# Side-chain swaps in a minibinder for Schistosoma heme-binding protein 2

The target is heme-binding protein 2 from Schistosoma, or possibly one domain of it: MSIETAPYTVSKAWTQEKVELREYNSLRWVCAMSHESSMDKASKECFWKLFRYIGGKNAQKVKVPMTAPVTIESKPDNQSVMKRCFTMGFYIPEAFQSNPPAPTEDGVFIETRPAMKVYCCALNSA

We start from this 68-residue minibinder: QRPPLDATFTLQVSPDGVTAALELSPEGQEEADRDPERIIEAFSRQMAENPDRIRAVRSADELEALLR

Co-folded model of the target and the binder:
């Protein structure tokens, strides 16, 4: 099975800095949110929620192919700057984009992300 | 004293690696277009101000392995 990847184009690149500007279309993602303070716990909680969703824990009880990338965002909680809100997202494959199956598990939701330009830098594992 | 770029920081985990991504406001995009070094500074700032981002990169290696 090949992994479908969220499509983008590269409009600029800075080779020495290893940075590129990617342009993503407006597309739907299935996301999970966690208020866990530990990144390890938050990422595991969110990943398994999304993995269950694509495995059939949705209103249609259908399997959704796993895609790339998995997106992880950590931002200050809207109620406290000392707390973090973790959001993990799976790209919804093209075949499901027009009508993604509705999530049924609490804390799992569909997000329509706008068309966006993002500066990207590949990181190597230490 | 220059203002920091207004940015949202995201990690992207794929079977072939981890990518850091910055989404800039329209105003931040204009500033970055004029001075691309601001982008490198923004990545460095995000990593330095939030030690959890370094741990997130290491945790992302575990997710990367699961995706393969």
């Amino acid at each position: 099975m090949s992994i479908e990847t969220a499509p983008y184009t590269v409009s600029k690149a800075w080779t020495q800095e290893k940075v590129e500007l990617r342009e993503y279309n407006s597309l739907r993602w299935v996301c999970a949110m966690s208020h866990e303070s530990s990144m390890d716990k938050a990422s595991k909680e969110c990943f398994w929620k999304l993995f269950r969703y694509i495995g059939g824990k949705n209103a249609q009880k259908v399997k959704v192919p796993m895609t790339a990338p998995v997106t992880i965002e950590s931002k200050p909680d809207n109620q406290s700057v000392m707390k973090r809100c973790f959001t993990m997202g799976f790209y919804i494959p093209e075949a499901f984009q027009s009508n993604p199956p509705a999530p049924t598990e609490d804390g799992v939701f569909i997000e329509t992300r706008p068309a966006m330009k993002v500066y990207c830098c590949a990181l190597n594992s230490a | 004293q220059r203002p920091p770029l207004d940015a949202t920081f995201t990690l992207q985990v794929s079977p072939d690696g981890v990518t850091a991504a910055l989404e800039l406001s329209p105003e931040g995009q204009e500033e970055a277009d004029r001075d691309p070094e601001r982008i490198i500074e923004a990545f460095s700032r995000q990593m330095a101000e939030n030690p959890d981002r370094i741990r997130a990169v290491r945790s992302a290696d575990e997710l990367e392995a699961l995706l393969r």

Consider the site. Two binder strands form backbone hydrogen bonds with the target, the first at Val70 and Ile72, the second at Tyr119, Cys121 and Leu123. The binder's first two helices meet the target around Trp14 and Tyr119, while its third and fourth reach target Asp40 and Phe47. All structures and binding effects here are calculated, and only experiments could confirm them.

Each design builds on the best so far, which we call the current lead.

## 1. R58L

R58L is computed to be favorable and becomes the current lead. Neither arginine nor leucine at this third-helix position touches the target consistently, and binder Leu67 even loses contact with target Val70. The contacts leave the gain unexplained.

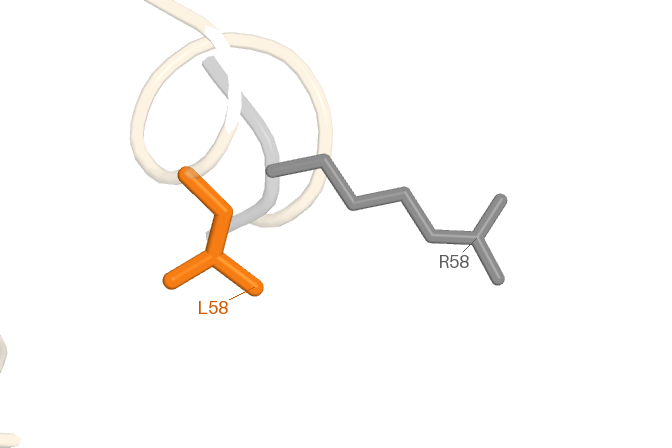
R58L, with the old side chain gray and the new one orange; target residues are blue in close-ups, though none is near enough here. Throughout, dashed lines are the polar contacts of just the one model drawn; the text goes by what most predictions agree on, which may be fewer bonds.

## 2. V13I/P15A/L24E

V13I/P15A/L24E is computed to be strongly unfavorable. In the current lead, Val13 pairs its backbone with target Val70, Pro15 rests on target Ile3, and Leu24 lies against target Tyr119. The new design cannot be placed reliably. Charge may suit that tyrosine's ring poorly, but any of the swaps could be responsible.

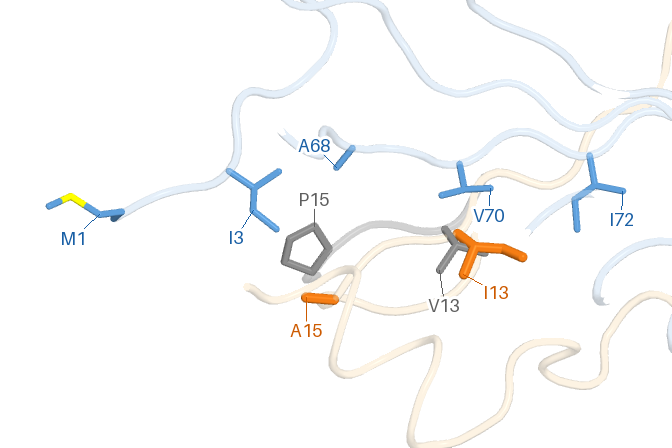
V13I and P15A near target Ile3, Ala68, Val70 and Ile72.

## 3. L11G/E23R/A32K/I40L

For L11G/E23R/A32K/I40L, the computed effect is highly unfavorable, and the binding geometry becomes uncertain. Beforehand, binder Leu11 pairs with target Ile72 and binder Ile40 meets target Glu17; the other two positions only graze the target. Glycine is flexible and may weaken the first strand.

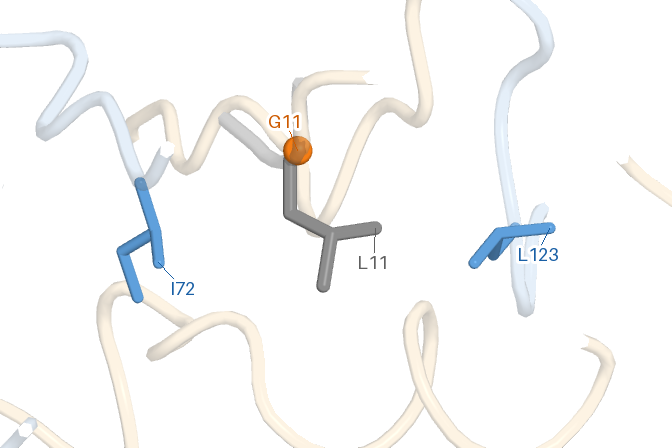
L11G beside target Ile72 and Leu123.

## 4. V13L/P36M/A56R

The calculation finds V13L/P36M/A56R unfavorable. Binder Leu13 keeps its backbone bond and adds contact with target Ile72, while binder Met36 now reaches target Tyr119. However, position 56 leaves target Met39, and binder Ile39 leaves target Trp14. Those losses may outweigh what the larger side chains add.

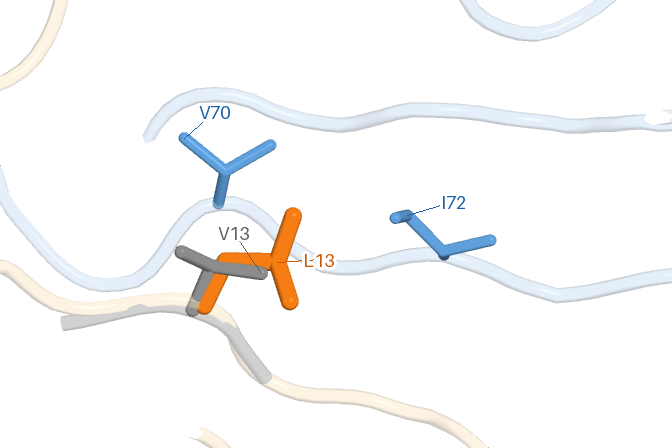
V13L with target Val70 and Ile72.

## 5. Q29W

Q29W alone is computed to be very unfavorable. Binder Gln29, in the first helix, only brushes target Lys117 and Tyr119, yet with tryptophan no dependable complex emerges. Perhaps there is no room for so large a ring.

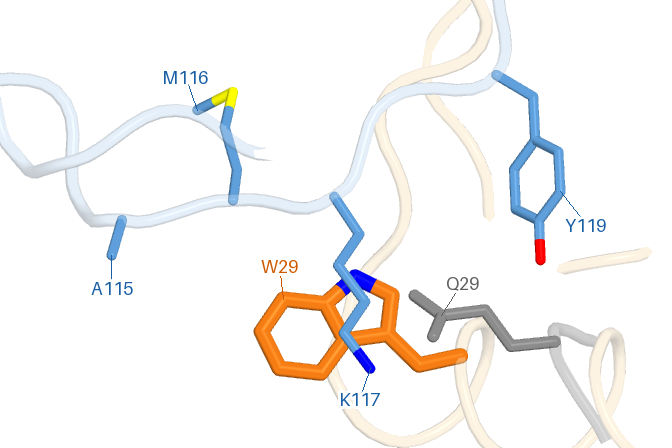
Q29W near target Met116, Lys117 and Tyr119.

## 6. E62S

E62S is computed to be roughly neutral, so we keep glutamate. Binder Glu62 lies against target Phe47 and Trp48, whereas serine makes no lasting contact. That packing apparently contributes little in this design.

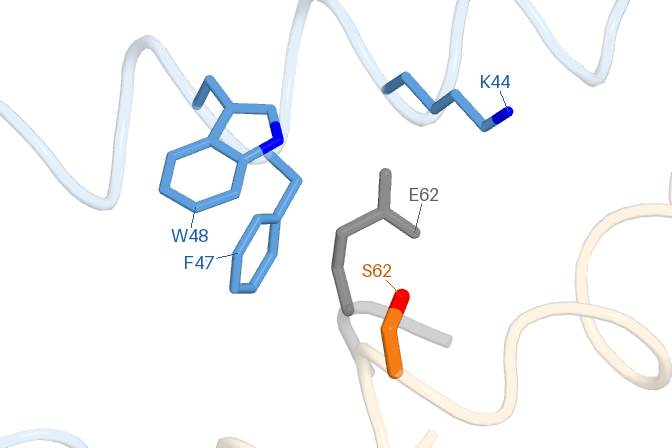
E62S beside target Lys44, Phe47 and Trp48.

## 7. Q12E/Q29E/F43M/L63F

Together, Q12E/Q29E/F43M/L63F are computed to be favorable, and all four enter the current lead. Binder Glu12 turns a hydrogen bond with positively charged target Arg22 into a salt bridge and adds a hydrogen bond to target Tyr24. Binder Phe63 extends beyond target Phe47 to Val70, Ile72 and Met88, a hydrophobic patch suited to its ring.

Binder Glu29 and Ala32 settle against target Tyr119, while position 43 loses target Val19 and loosens its other contacts. We cannot credit any one swap from this comparison.

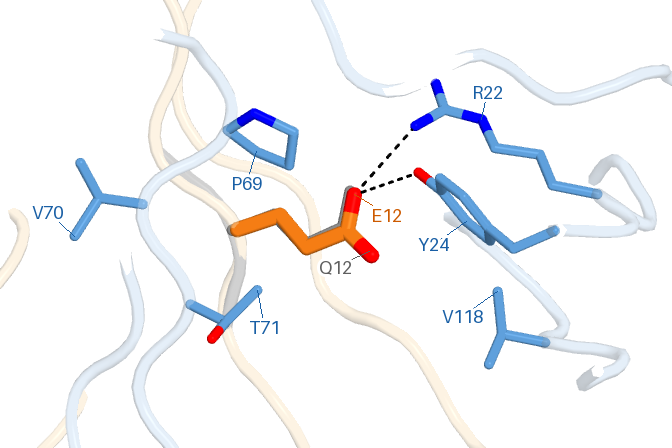
Q12E with target Arg22, Tyr24 and Pro69.

## 8. L11T/V18Y/L22E/R53K

The prediction for L11T/V18Y/L22E/R53K is strongly unfavorable, with no trustworthy placement. Binder Leu11, Val18 and Leu22 ordinarily pair with target Ile72, Leu123 and Tyr119, respectively, and binder Arg53 touches target Met39, Ile72 and Ser74. Although strand pairing uses the backbone, the original side chains may hold those strands in shape.

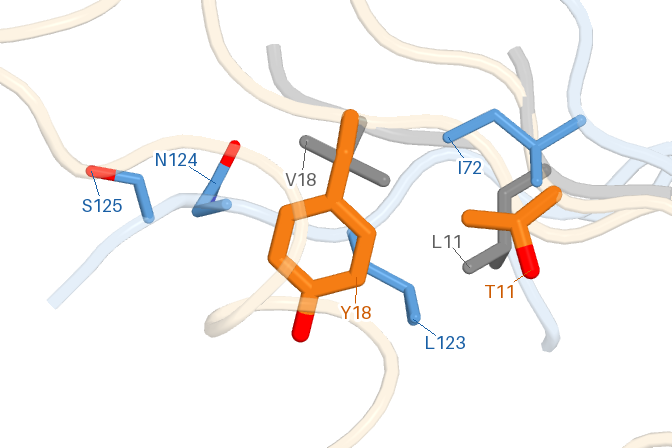
V18Y and L11T near target Ile72, Leu123 and Asn124.

## 9. E29Q/A56S/E62N

E29Q/A56S/E62N is computed to be unfavorable. Binder Ser56 gains hydrogen bonds to target Asp40 and the backbone of target Met39. But position 29 eases off target Tyr119, position 62 leaves target Lys44, and binder Phe63 loses target Val70. New hydrogen bonds must compete with water, so they may not repay the lost packing.

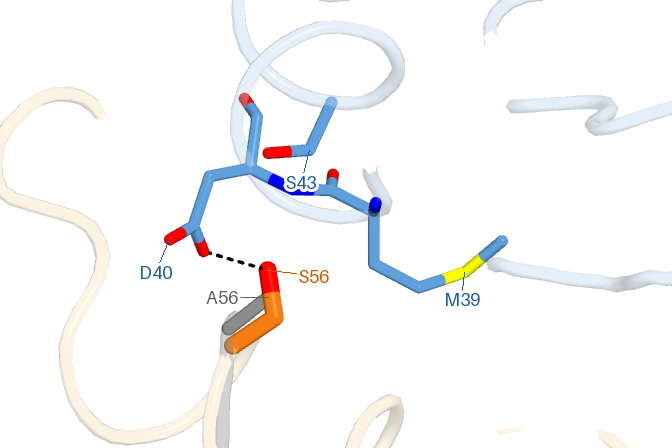
A56S beside target Met39, Asp40 and Ser43.

## 10. P15G/A21Y/L67I

With P15G/A21Y/L67I, the computed result is very unfavorable. In the current lead, Pro15 and Ala21 only skim the target, and Leu67 has no persistent contact. A looser loop or a crowded second strand could be the cause, but the new complex is too uncertain to tell.

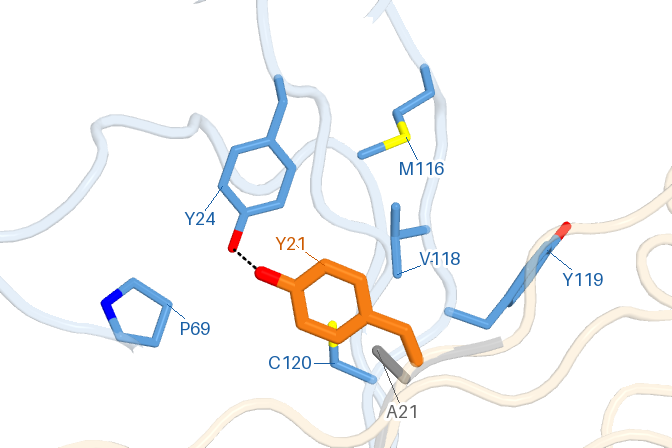
A21Y among target Tyr24, Pro69, Val118 and Cys120.

## 11. E12Q/V13I/A56P

E12Q/V13I/A56P comes out strongly unfavorable in the calculation. Binder Gln12 still forms hydrogen bonds but gives up the salt bridge to target Arg22, while binder Ile13 adds contact with target Ile72. Proline, which can distort a helix, leaves target Met39 and Asp40, and binder Phe63 loses target Phe47 and Met88. Both charge and helix geometry may matter here.

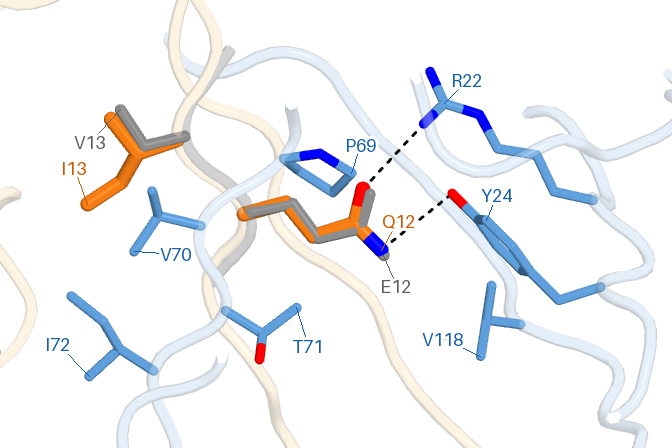
E12Q and V13I with target Arg22, Tyr24, Val70 and Ile72.

## 12. A20V

A20V is computed to be highly unfavorable. Like alanine, valine pairs with target Cys121 and touches target Leu123. Elsewhere, some contacts form, but binder Ala32, Arg53 and Ala56 lose target Tyr119, Ile72 and Met39, respectively. The branched side chain may shift how the whole binder sits.

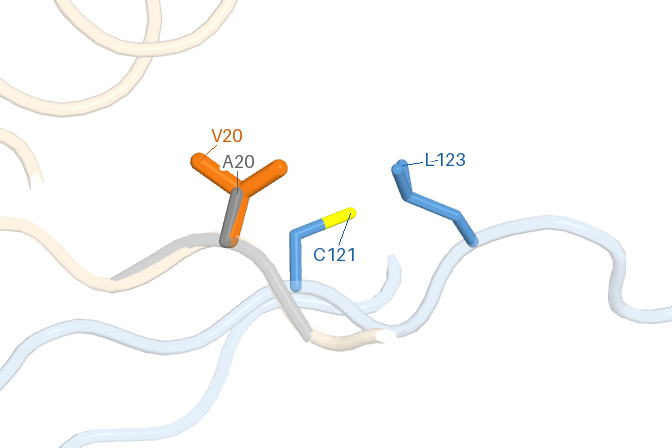
A20V beside target Cys121 and Leu123.

## 13. F9M/M43F/S44T

The computed effect of F9M/M43F/S44T is favorable, making this the current lead. Restored binder Phe43 fits against target Val19, Cys120 and Cys121, where methionine made only glancing contacts. Binder Arg55 also gains a salt bridge to target Asp40. Position 9 stays marginal and position 44 has no regular contact, so the ring is a plausible cause, though it is not tested alone.

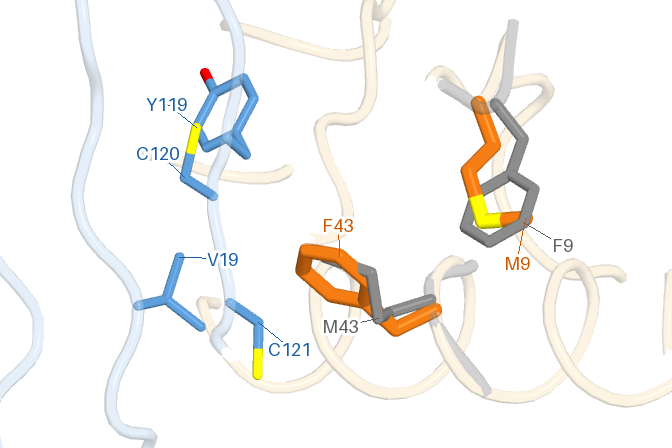
M43F and F9M, with target Val19, Tyr119, Cys120 and Cys121.

## 14. A32L/I39F/I54L/V57L

A32L/I39F/I54L/V57L is computed to be strongly unfavorable and yields no reliable arrangement. Previously, binder Ala32 and Ile39 share target Tyr119, with Ile39 also meeting target Trp14 and Val19. Binder Val57 sits on target Ile72, and binder Ile54 grazes target Leu123. All four stay hydrophobic, which suggests a problem of size or shape.

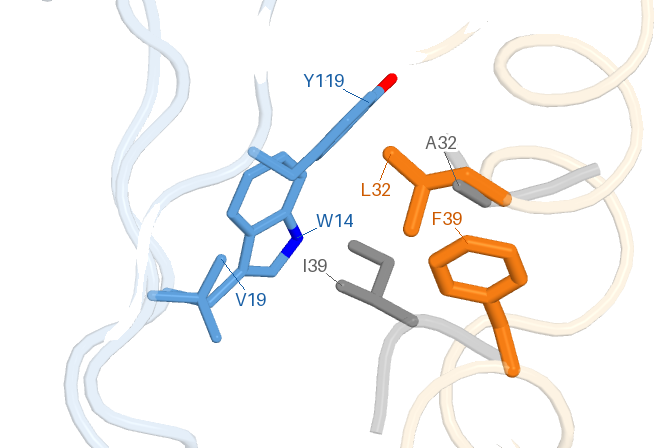
I39F and A32L overlaid on the earlier design's pose, near target Trp14, Val19 and Tyr119.

## 15. A56L

For A56L, the prediction is very unfavorable. Leucine trades target Met39 and Asp40 for target Ile72, which binder Arg53 and Val57 no longer touch. Binder Arg55 also loses its salt bridge. The extra bulk probably displaces the third helix.

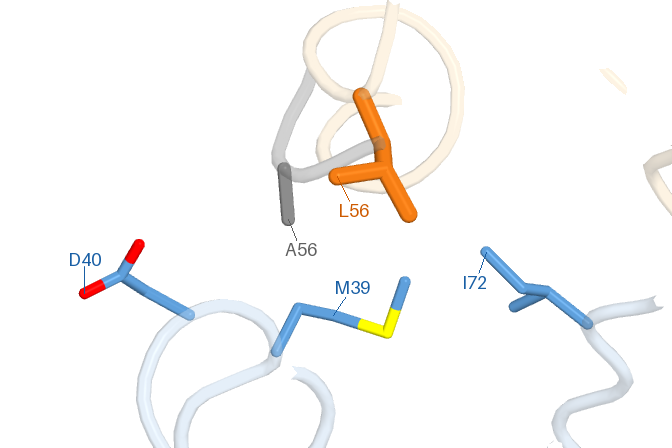
A56L with target Met39, Asp40 and Ile72.

## 16. F63L

F63L is computed to be unfavorable. Leucine retains target Met88 but loses Phe47, Val70 and Ile72, and binder Glu62 loses hydrogen bonds to target Ser43 and Lys44. This isolated reversal supports a contribution from phenylalanine in design 7.

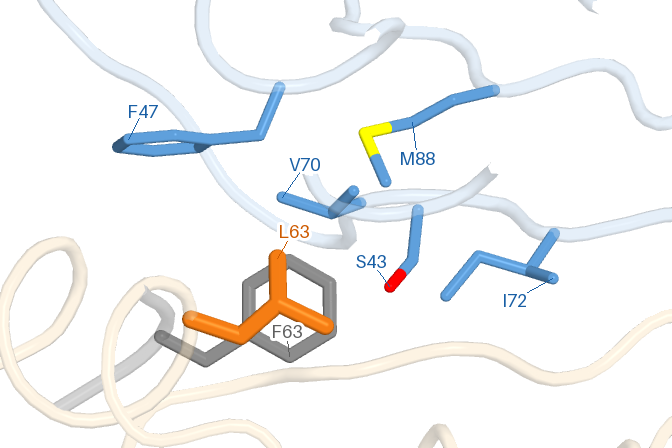
F63L among target Phe47, Val70, Ile72 and Met88.

## What this target wants

Design 13 is the best overall. It carries F9M/Q12E/Q29E/S44T/R58L/L63F and is computed to be far more favorable than the start.

Its sequence is: QRPPLDATMTLEVSPDGVTAALELSPEGEEEADRDPERIIEAFTRQMAENPDRIRAVLSADEFEALLR

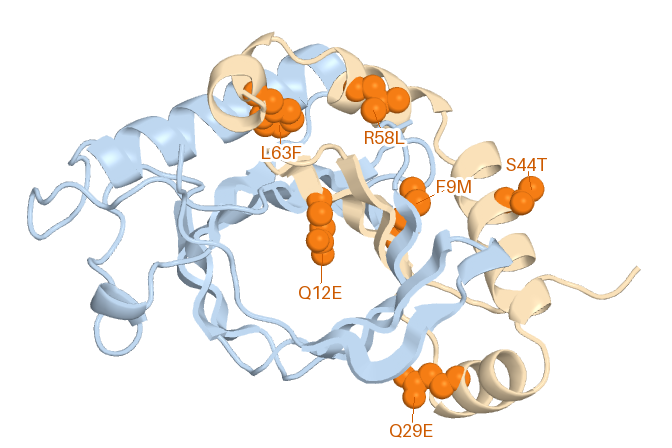
The final complex, with the target pale blue, the binder pale orange and side chains changed from the start as orange spheres.

The predictions favor a binder whose strands pair with the target through positions 11, 13, 18, 20 and 22, with their original nonpolar side chains. They favor phenylalanine at binder position 63 for the patch around target Phe47. Less certainly, because the swaps come in groups, they favor phenylalanine at 43, glutamate at 12 facing target Arg22, and Glu29, Ala32 and Ile39 on the binder around target Tyr119.

They also favor keeping alanine at binder positions 20 and 56. The clearest swaps to avoid are valine at 20, tryptophan at 29 and leucine at 56, each of which adds bulk and is strongly unfavorable in the calculation on its own.